User: The target is a winged helix-turn-helix transcriptional regulator from Actinomycetes, possibly just one domain of it, and the design is a 90-residue minibinder.

Target: MDAQALSARLAAIASPQRMRILSMLAGEALHVSELARRVQMSRALLYMHLQRLEEAGYVTGRLELSNDGKALKYFEIVPFDLTIDLATIVAAVRRSEDQQHSEEVQRSEESG

Starting binder: HSKRKLTKKEKKELKELYKAFKELKKAIREYFKKYGDLDEETFLYTNKTLKEIDKLIDDIKDDPENVDVDKNYEDAMKLIKKLIKYLKAQ

Here is the predicted structure of the unmutated complex.
Amino acid sequence: MDAQALSARLAAIASPQRMRILSMLAGEALHVSELARRVQMSRALLYMHLQRLEEAGYVTGRLELSNDGKALKYFEIVPFDLTIDLATIVAAVRRSEDQQHSEEVQRSEESG
Amino acid sequence: HSKRKLTKKEKKELKELYKAFKELKKAIREYFKKYGDLDEETFLYTNKTLKEIDKLIDDIKDDPENVDVDKNYEDAMKLIKKLIKYLKAQ
Repeated sequence: MDAQALSARLAAIASPQRMRILSMLAGEALHVSELARRVQMSRALLYMHLQRLEEAGYVTGRLELSNDGKALKYFEIVPFDLTIDLATIVAAVRRSEDQQHSEEVQRSEESG
Repeated sequence: HSKRKLTKKEKKELKELYKAFKELKKAIREYFKKYGDLDEETFLYTNKTLKEIDKLIDDIKDDPENVDVDKNYEDAMKLIKKLIKYLKAQ
């Protein structure tokens, strides 16, 4: 994971509210109305947080039909294990630098 | 007991509320783009105000015979406009 990807991944969980959402989903998938009740958050804010978590790959949403045919929006955890230390950051920066160098070399070779 | 039907005026008011609420959601998204998150003070005010707006709108939709729809419309519109102004001033 390069530095840009790592930064985006970290930014998505750099929020106490988004951490609470993940905590509530850790044991089970929940539909949005129940999740909003548990985290005591308006539906509009919850959707905006869930969108950020989903874009970063921490949760996934799906529609399910209830027994009466209504579509219910559910969210669940995408399992993850993320360790952050200085070595991880140095490695991510080096991957970004190596990819930039490889792109420069590739561009030079293509023009030949 | 079936809920009563909304009048033509009340249906128009509800449509105007949905339009205003859409603009509020846009203002919140722009705040997120600018700052990355809501700080604690902004979150508490925004969340409380959104819950009040949701309640006012939901009562019009779900229980119109037990609420003053025109008053709920006016109260929700005031809250929406105030919150948009607050968010844009940040």

Where is the site?

Reply: It centres on a helical stretch of the target from Arg43 to Glu55, along with Gln40 to Ser42 in the adjoining loop and Ala14 to Arg18. The binder faces it with its first two helices and the loop between them. All structures and outcomes here are computed predictions, so real binding may differ.

User: Each candidate is compared with the parent sequence, the best design up to that point. What happens with Leu50 to Val? In the binder's second helix, this leucine rests against the target's Ser42.

Reply: The modelled interface deteriorates sharply, and no reliable pose emerges. Valine branches right beside the backbone, which may crowd the target or strain the helix.

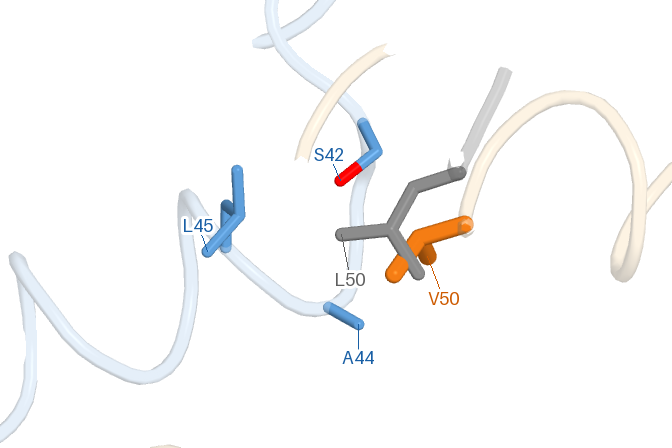
Leu50 to Val near target Ser42, Ala44 and Leu45, with the old side chain gray, the new one orange and target residues blue. Dashes in these pictures mark polar contacts in a single prediction; a bond that most other predictions lack is treated as absent in the text.

User: And Asp37 to Asn, in the binder's loop? The aspartate hydrogen-bonds to target Ser15 and forms a salt bridge with Arg18.

Reply: The modelled interface holds level, so the parent sequence stays. Asparagine gives up the salt bridge but keeps the Ser15 bond, suggesting that the charge is dispensable.

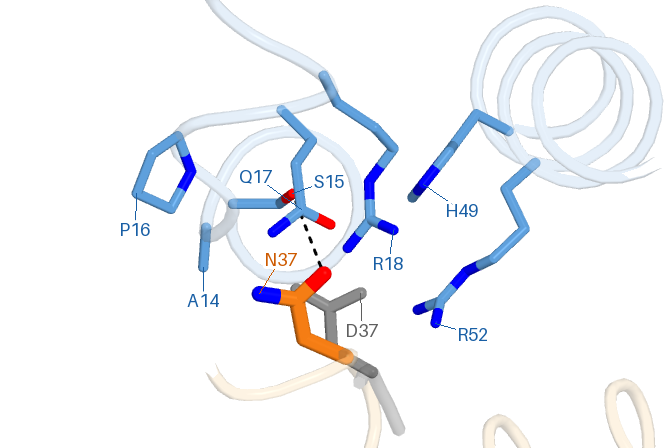
Asp37 to Asn, with target Ser15, Arg18 and their neighbours.

User: What about Phe43 to Tyr? This second-helix ring lies against target Gln17, Met41 and Leu45.

Reply: The candidate outperforms in silico and becomes the parent sequence. Tyrosine keeps the same partners, and binder Asn47 now touches target Met41. The hydroxyl may suit this partly polar patch, though no new hydrogen bond appears.

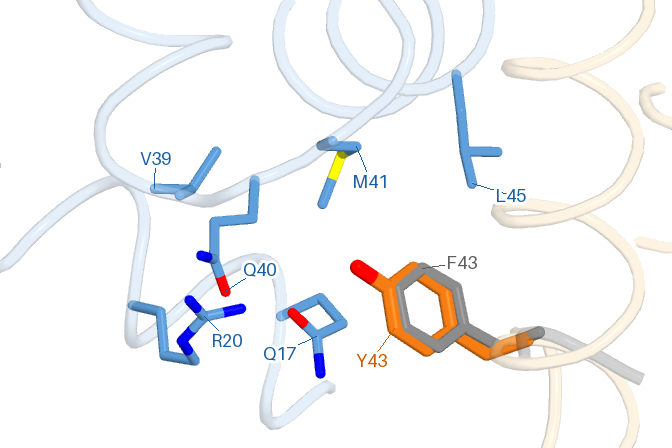
Phe43 to Tyr, with target Gln17, Met41 and Leu45.

User: In the binder's first helix, Phe21 touches target Ala44. How does Phe21 to Met fare?

Reply: It underperforms badly in silico. Methionine makes no lasting contact with the target, perhaps because a flexible chain cannot replace a broad, rigid ring.

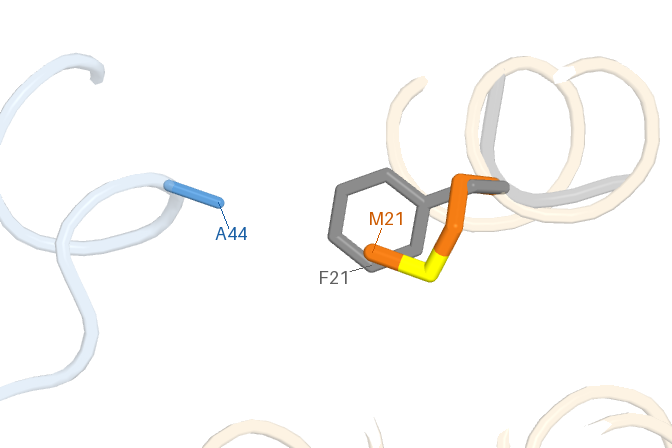
Phe21 to Met beside target Ala44.

User: Take Asn47 to Met, in the second helix. The asparagine hydrogen-bonds to the target backbone at Gln40 and Ser42, and touches Met41 and Leu45.

Reply: The modelled interface deteriorates severely, leaving the binder's placement uncertain. Methionine cannot reproduce the amide's hydrogen bonds, which probably anchor this helix to the target's loop.

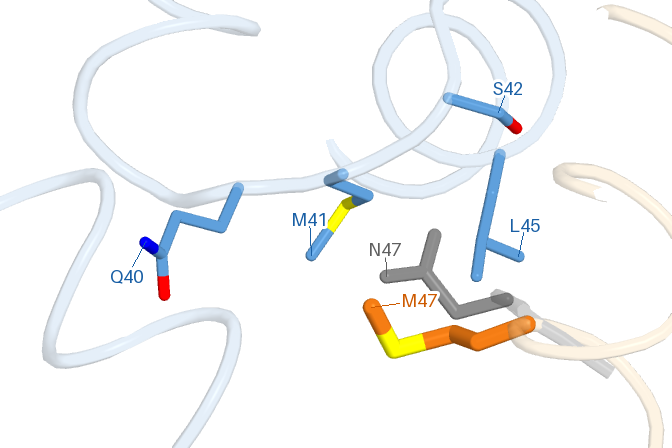
Asn47 to Met, with target Gln40, Met41, Ser42 and Leu45.

User: What of Lys25 to Phe? This first-helix lysine leans on target Met48.

Reply: That swap underperforms in silico. The ring reaches target Ala44 as well as Met48, so the contacts alone do not explain the decline.

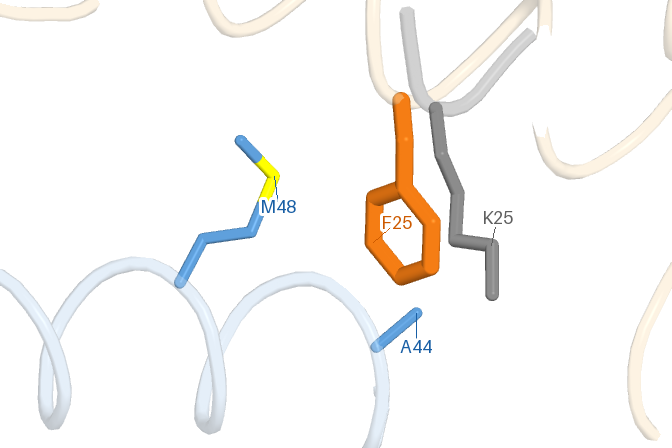
Lys25 to Phe, with target Ala44 and Met48.

User: Farther along that helix, Phe32 meets target His49 and Arg52. What does Phe32 to Ile do?

Reply: The modelled interface is essentially unchanged, and the swap is not kept. Isoleucine only grazes target Met48 and Arg52. Binder Asp37 trades Ser15 for a salt bridge with Arg52, while binder Thr46 and Leu50 reach target Leu45, so gains and losses may cancel.

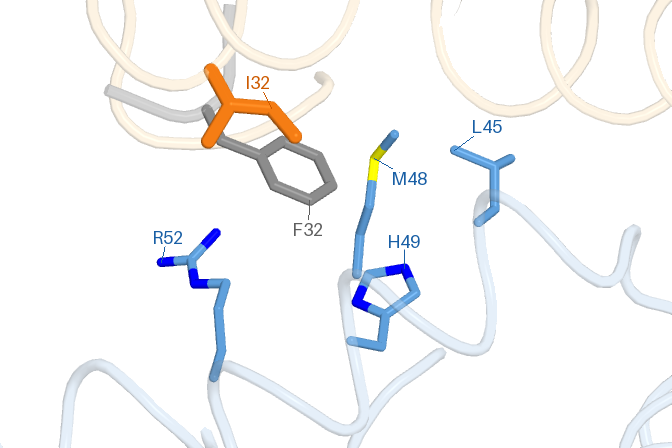
Phe32 to Ile, with target Met48, His49 and Arg52.

User: How about Asp37 to Tyr? The loop aspartate still pairs with target Ser15 and Arg18.

Reply: Here the modelled interface deteriorates steeply. Tyrosine lies against target Ser15 and Pro16, without the hydrogen bond or salt bridge. Since asparagine is tolerated, the likely problem is bulk or the lost Ser15 bond.

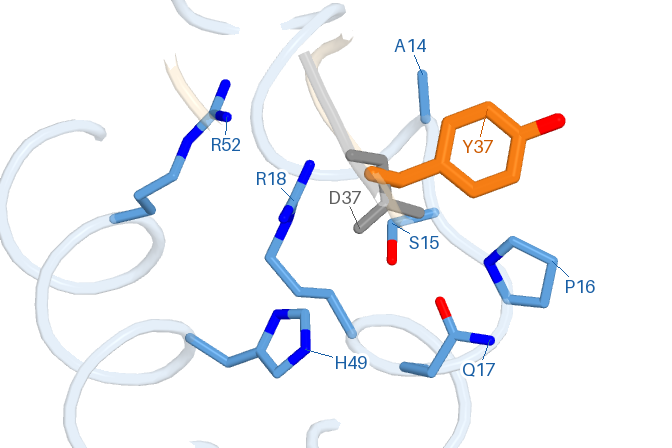
Asp37 to Tyr, with target Ser15, Pro16 and Arg18.

User: And Phe32 to Leu, replacing the ring that contacts target His49 and Arg52?

Reply: The modelled interface improves, and Leu32 joins Tyr43 in the parent sequence. Leucine nestles against target Met48, and its backbone hydrogen-bonds to Arg52. Its shape may let the helix settle better than either the ring or isoleucine allows.

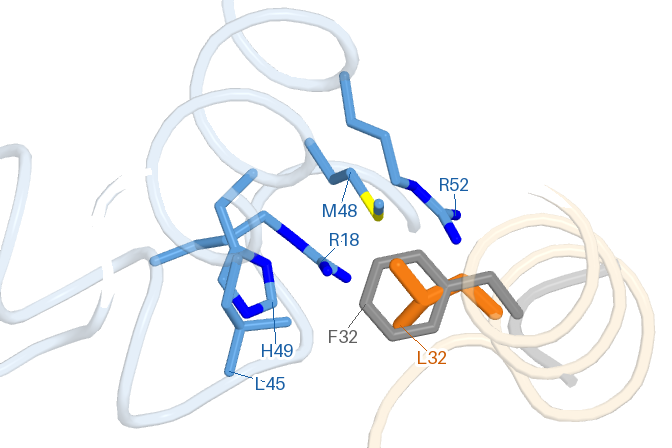
Phe32 to Leu, with target Met48, His49 and Arg52.

User: What happens with Leu50 to Gly, removing the side chain that rests on target Ser42?

Reply: This candidate outperforms in silico, and Gly50 is carried forward. Glycine hardly brushes Ser42, and binder Tyr43 loses target Met41. However, the first helix gains contacts: binder Phe21 with target Arg43, Leu24 with Ala44, and Lys25 with Tyr47. Removing bulk seems to let the binder sit closer, outweighing glycine's usual cost to a helix.

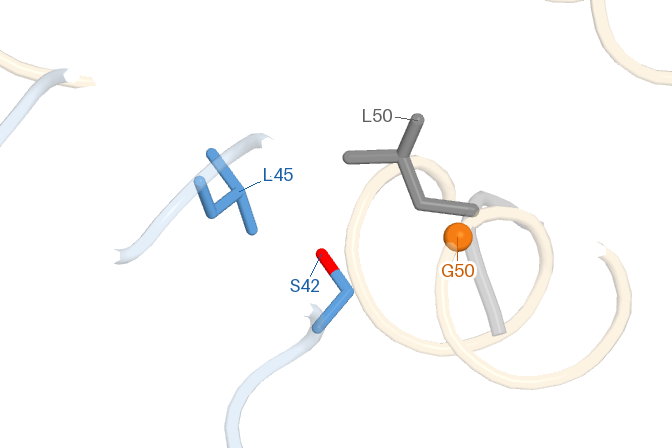
Leu50 to Gly, with target Ser42 and Leu45.

User: In the binder's loop, Leu38 touches target Leu45. How does Leu38 to Ile compare?

Reply: It underperforms in silico. Isoleucine contacts target Met48 instead, and the pose shifts: binder Arg29 and Leu32 reach target Gln51, while binder Leu24 and Lys25 leave Ala44. The different branching probably disturbs how the first helix sits.

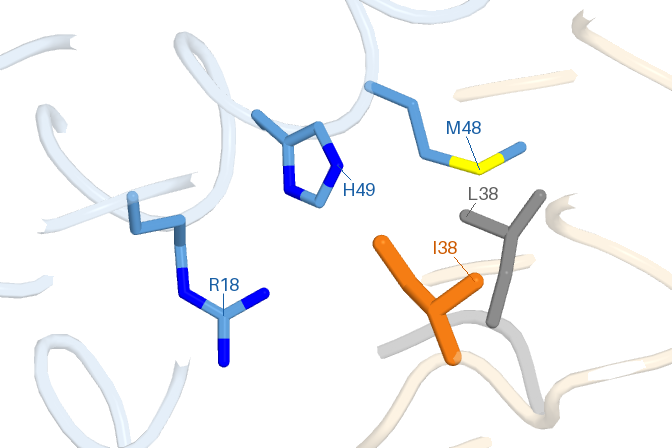
Leu38 to Ile, with the old binder laid onto the new pose, near target Arg18, Met48 and His49.

User: Consider Leu24 to Ala. This first-helix leucine now touches target Ala44.

Reply: The modelled interface deteriorates. Alanine appears too short to stay in contact. Binder Lys25 also loses target Ala44 and Met48, and Ile28 loses Leu45; new contacts elsewhere, including a salt bridge from binder Asp37 to Arg52, do not compensate.

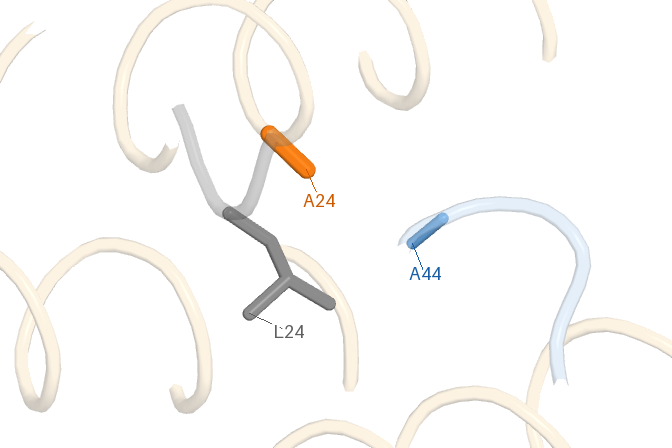
Leu24 to Ala beside target Ala44.

User: What about Phe21 to Trp? The binder's ring currently spans target Arg43 and Ala44.

Reply: In silico, the candidate underperforms. Tryptophan keeps both partners and adds target Tyr47, but binder Thr46 loses target Leu45, and binder Lys3 approaches the like-charged target Lys70. The larger ring may nudge the binder out of position.

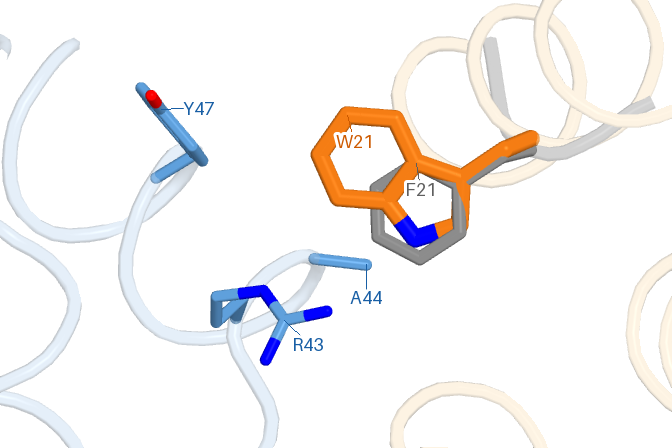
Phe21 to Trp, with target Arg43, Ala44 and Tyr47.

User: And Ile28 to Val? This first-helix isoleucine contacts target Ala44, Leu45 and Met48.

Reply: With that swap, the modelled interface deteriorates. Valine retains Leu45 and Met48 but loses Ala44, although binder Phe21 gains target Tyr47. The missing methyl group probably leaves a gap in the hydrophobic centre.

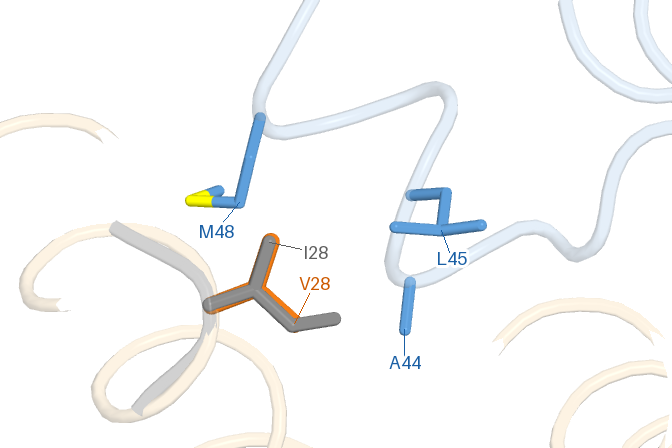
Ile28 to Val, with target Ala44, Leu45 and Met48.

User: How does Phe21 to His fare, in place of the ring against target Arg43 and Ala44?

Reply: It underperforms by a wide margin in silico. Histidine holds on to Ala44 alone. Taken with methionine and tryptophan, this suggests the spot suits a nonpolar ring of phenylalanine's size.

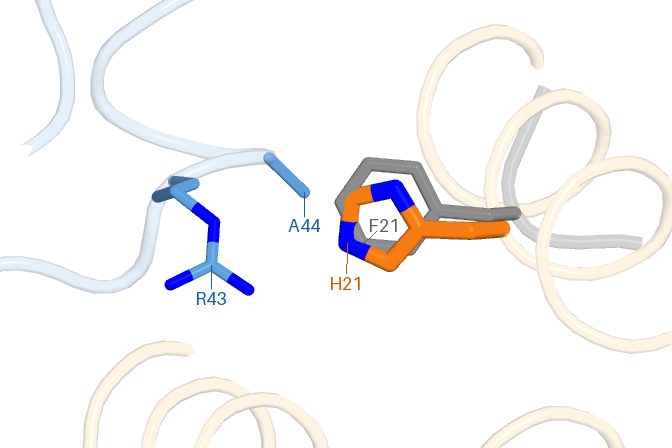
Phe21 to His, with target Arg43 and Ala44.

User: What does Leu32 to Phe do now? The leucine touches target Met48, His49 and Arg52, with a backbone hydrogen bond to Arg52.

Reply: The modelled interface deteriorates. The restored ring keeps Met48 and His49 but loses Arg52. Binder Lys25 and Arg29 also let go of target Met48, and binder Gly36 loses its backbone bond to Arg18. The ring may hold this end of the helix away.

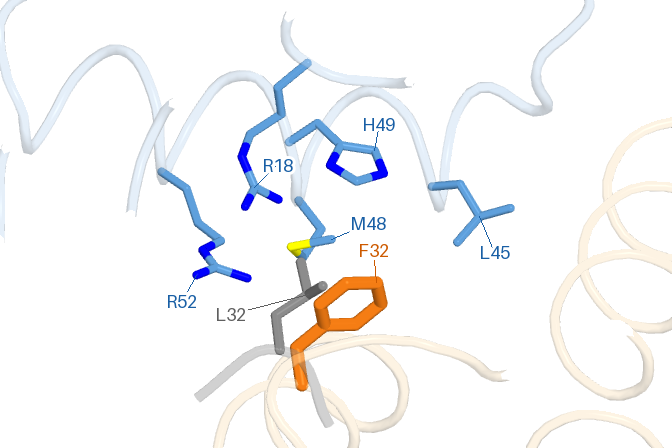
Leu32 to Phe, with target Arg18, Met48, His49 and Arg52.

User: Take Gly50 to Thr, where the binder's glycine just skims target Ser42.

Reply: The candidate underperforms heavily in silico. Threonine hydrogen-bonds to Ser42, but binder Phe21 loses target Arg43, and binder Leu24 and Lys25 lose Ala44. Like valine, it branches beside the backbone, which seems harder to accommodate here than leucine's more distant branch.

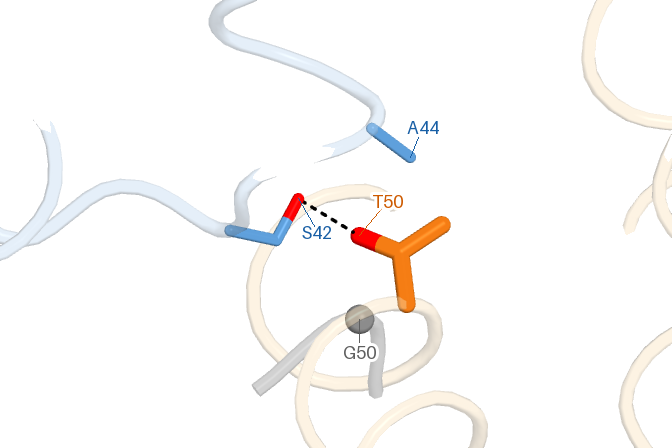
Gly50 to Thr, with target Ser42 and Ala44.

User: What of Asp54 to Gln? This second-helix aspartate lies against target Arg43, forming a salt bridge with it and a hydrogen bond to its backbone.

Reply: The modelled interface deteriorates drastically, with no dependable pose. Glutamine is neutral and longer, so it probably cannot satisfy both the arginine's charge and its backbone.

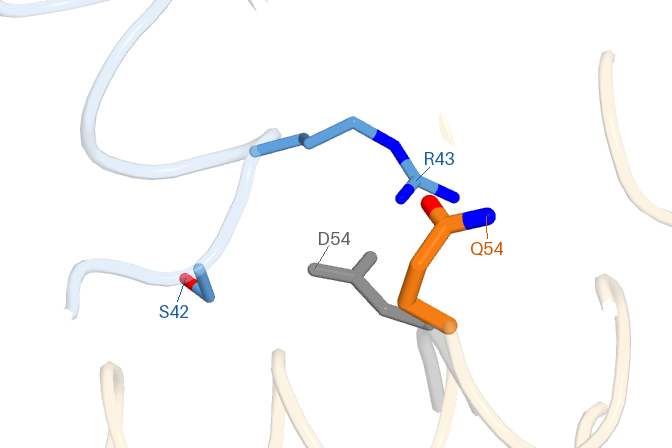
Asp54 to Gln, with the variant laid onto the earlier design's pose, near target Ser42 and Arg43.

User: And Tyr18 to Val? This first-helix tyrosine has no persistent contact with the target.

Reply: It underperforms greatly in silico, and the binder's position becomes uncertain. Interface contacts do not explain this. Tyrosine may support the binder's own fold, or valine may weaken the helix.

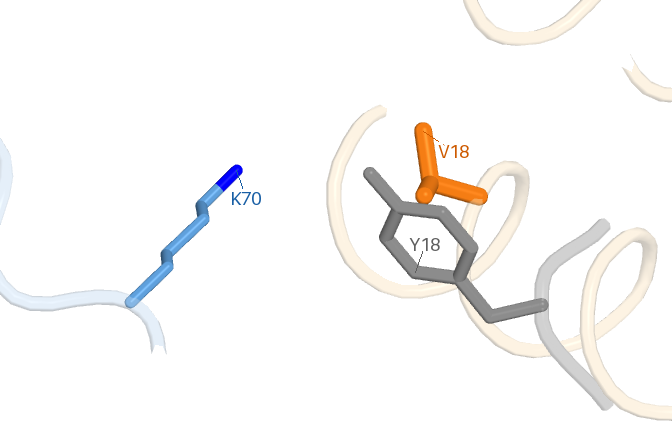
Tyr18 to Val, with the variant laid onto the earlier design's pose, near target Lys70.

User: Which design comes out best overall?

Reply: The one combining Phe43 to Tyr, Phe32 to Leu and Leu50 to Gly. It far outperforms the starting binder in silico, and its interface is predicted with confidence.

Final binder: HSKRKLTKKEKKELKELYKAFKELKKAIREYLKKYGDLDEETYLYTNKTGKEIDKLIDDIKDDPENVDVDKNYEDAMKLIKKLIKYLKAQ

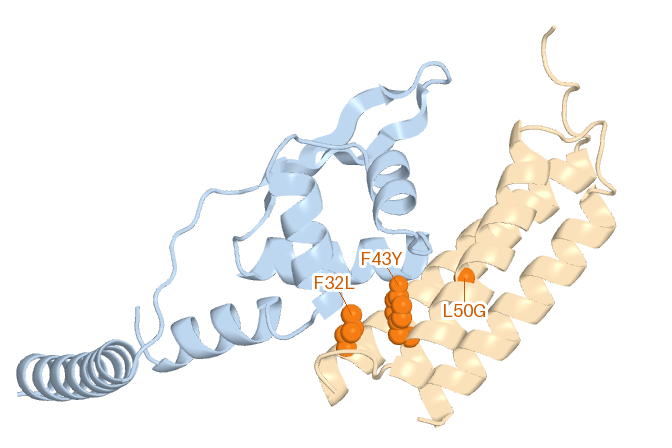
The whole final complex, with the target pale blue, the binder pale orange and side chains that differ from the start as orange spheres.

User: So what does this target want from a binder?

Reply: The predictions favor closely fitted hydrophobic side chains over the target's Ala44, Leu45 and Met48. The binder supplies Phe21, Leu24, Ile28, Leu32 and Leu38, with Lys25 alongside and Tyr43 bridging target Gln17 and Leu45. Glycine at binder position 50 appears to give these contacts room to form.

Around that centre, they favor short polar side chains: binder Asn47 for the target backbone at Gln40 and Ser42, Asp54 for Arg43, supported by Asp58, and aspartate or asparagine at position 37 for Ser15.

On the binder, they argue against valine or threonine at 50, aromatic rings at 25, 32 or 37, shorter side chains at 24 or 28, and isoleucine at 38. They also favor leaving Phe21, Asn47 and Asp54 alone, along with Tyr18, even though it makes no steady contact with the target.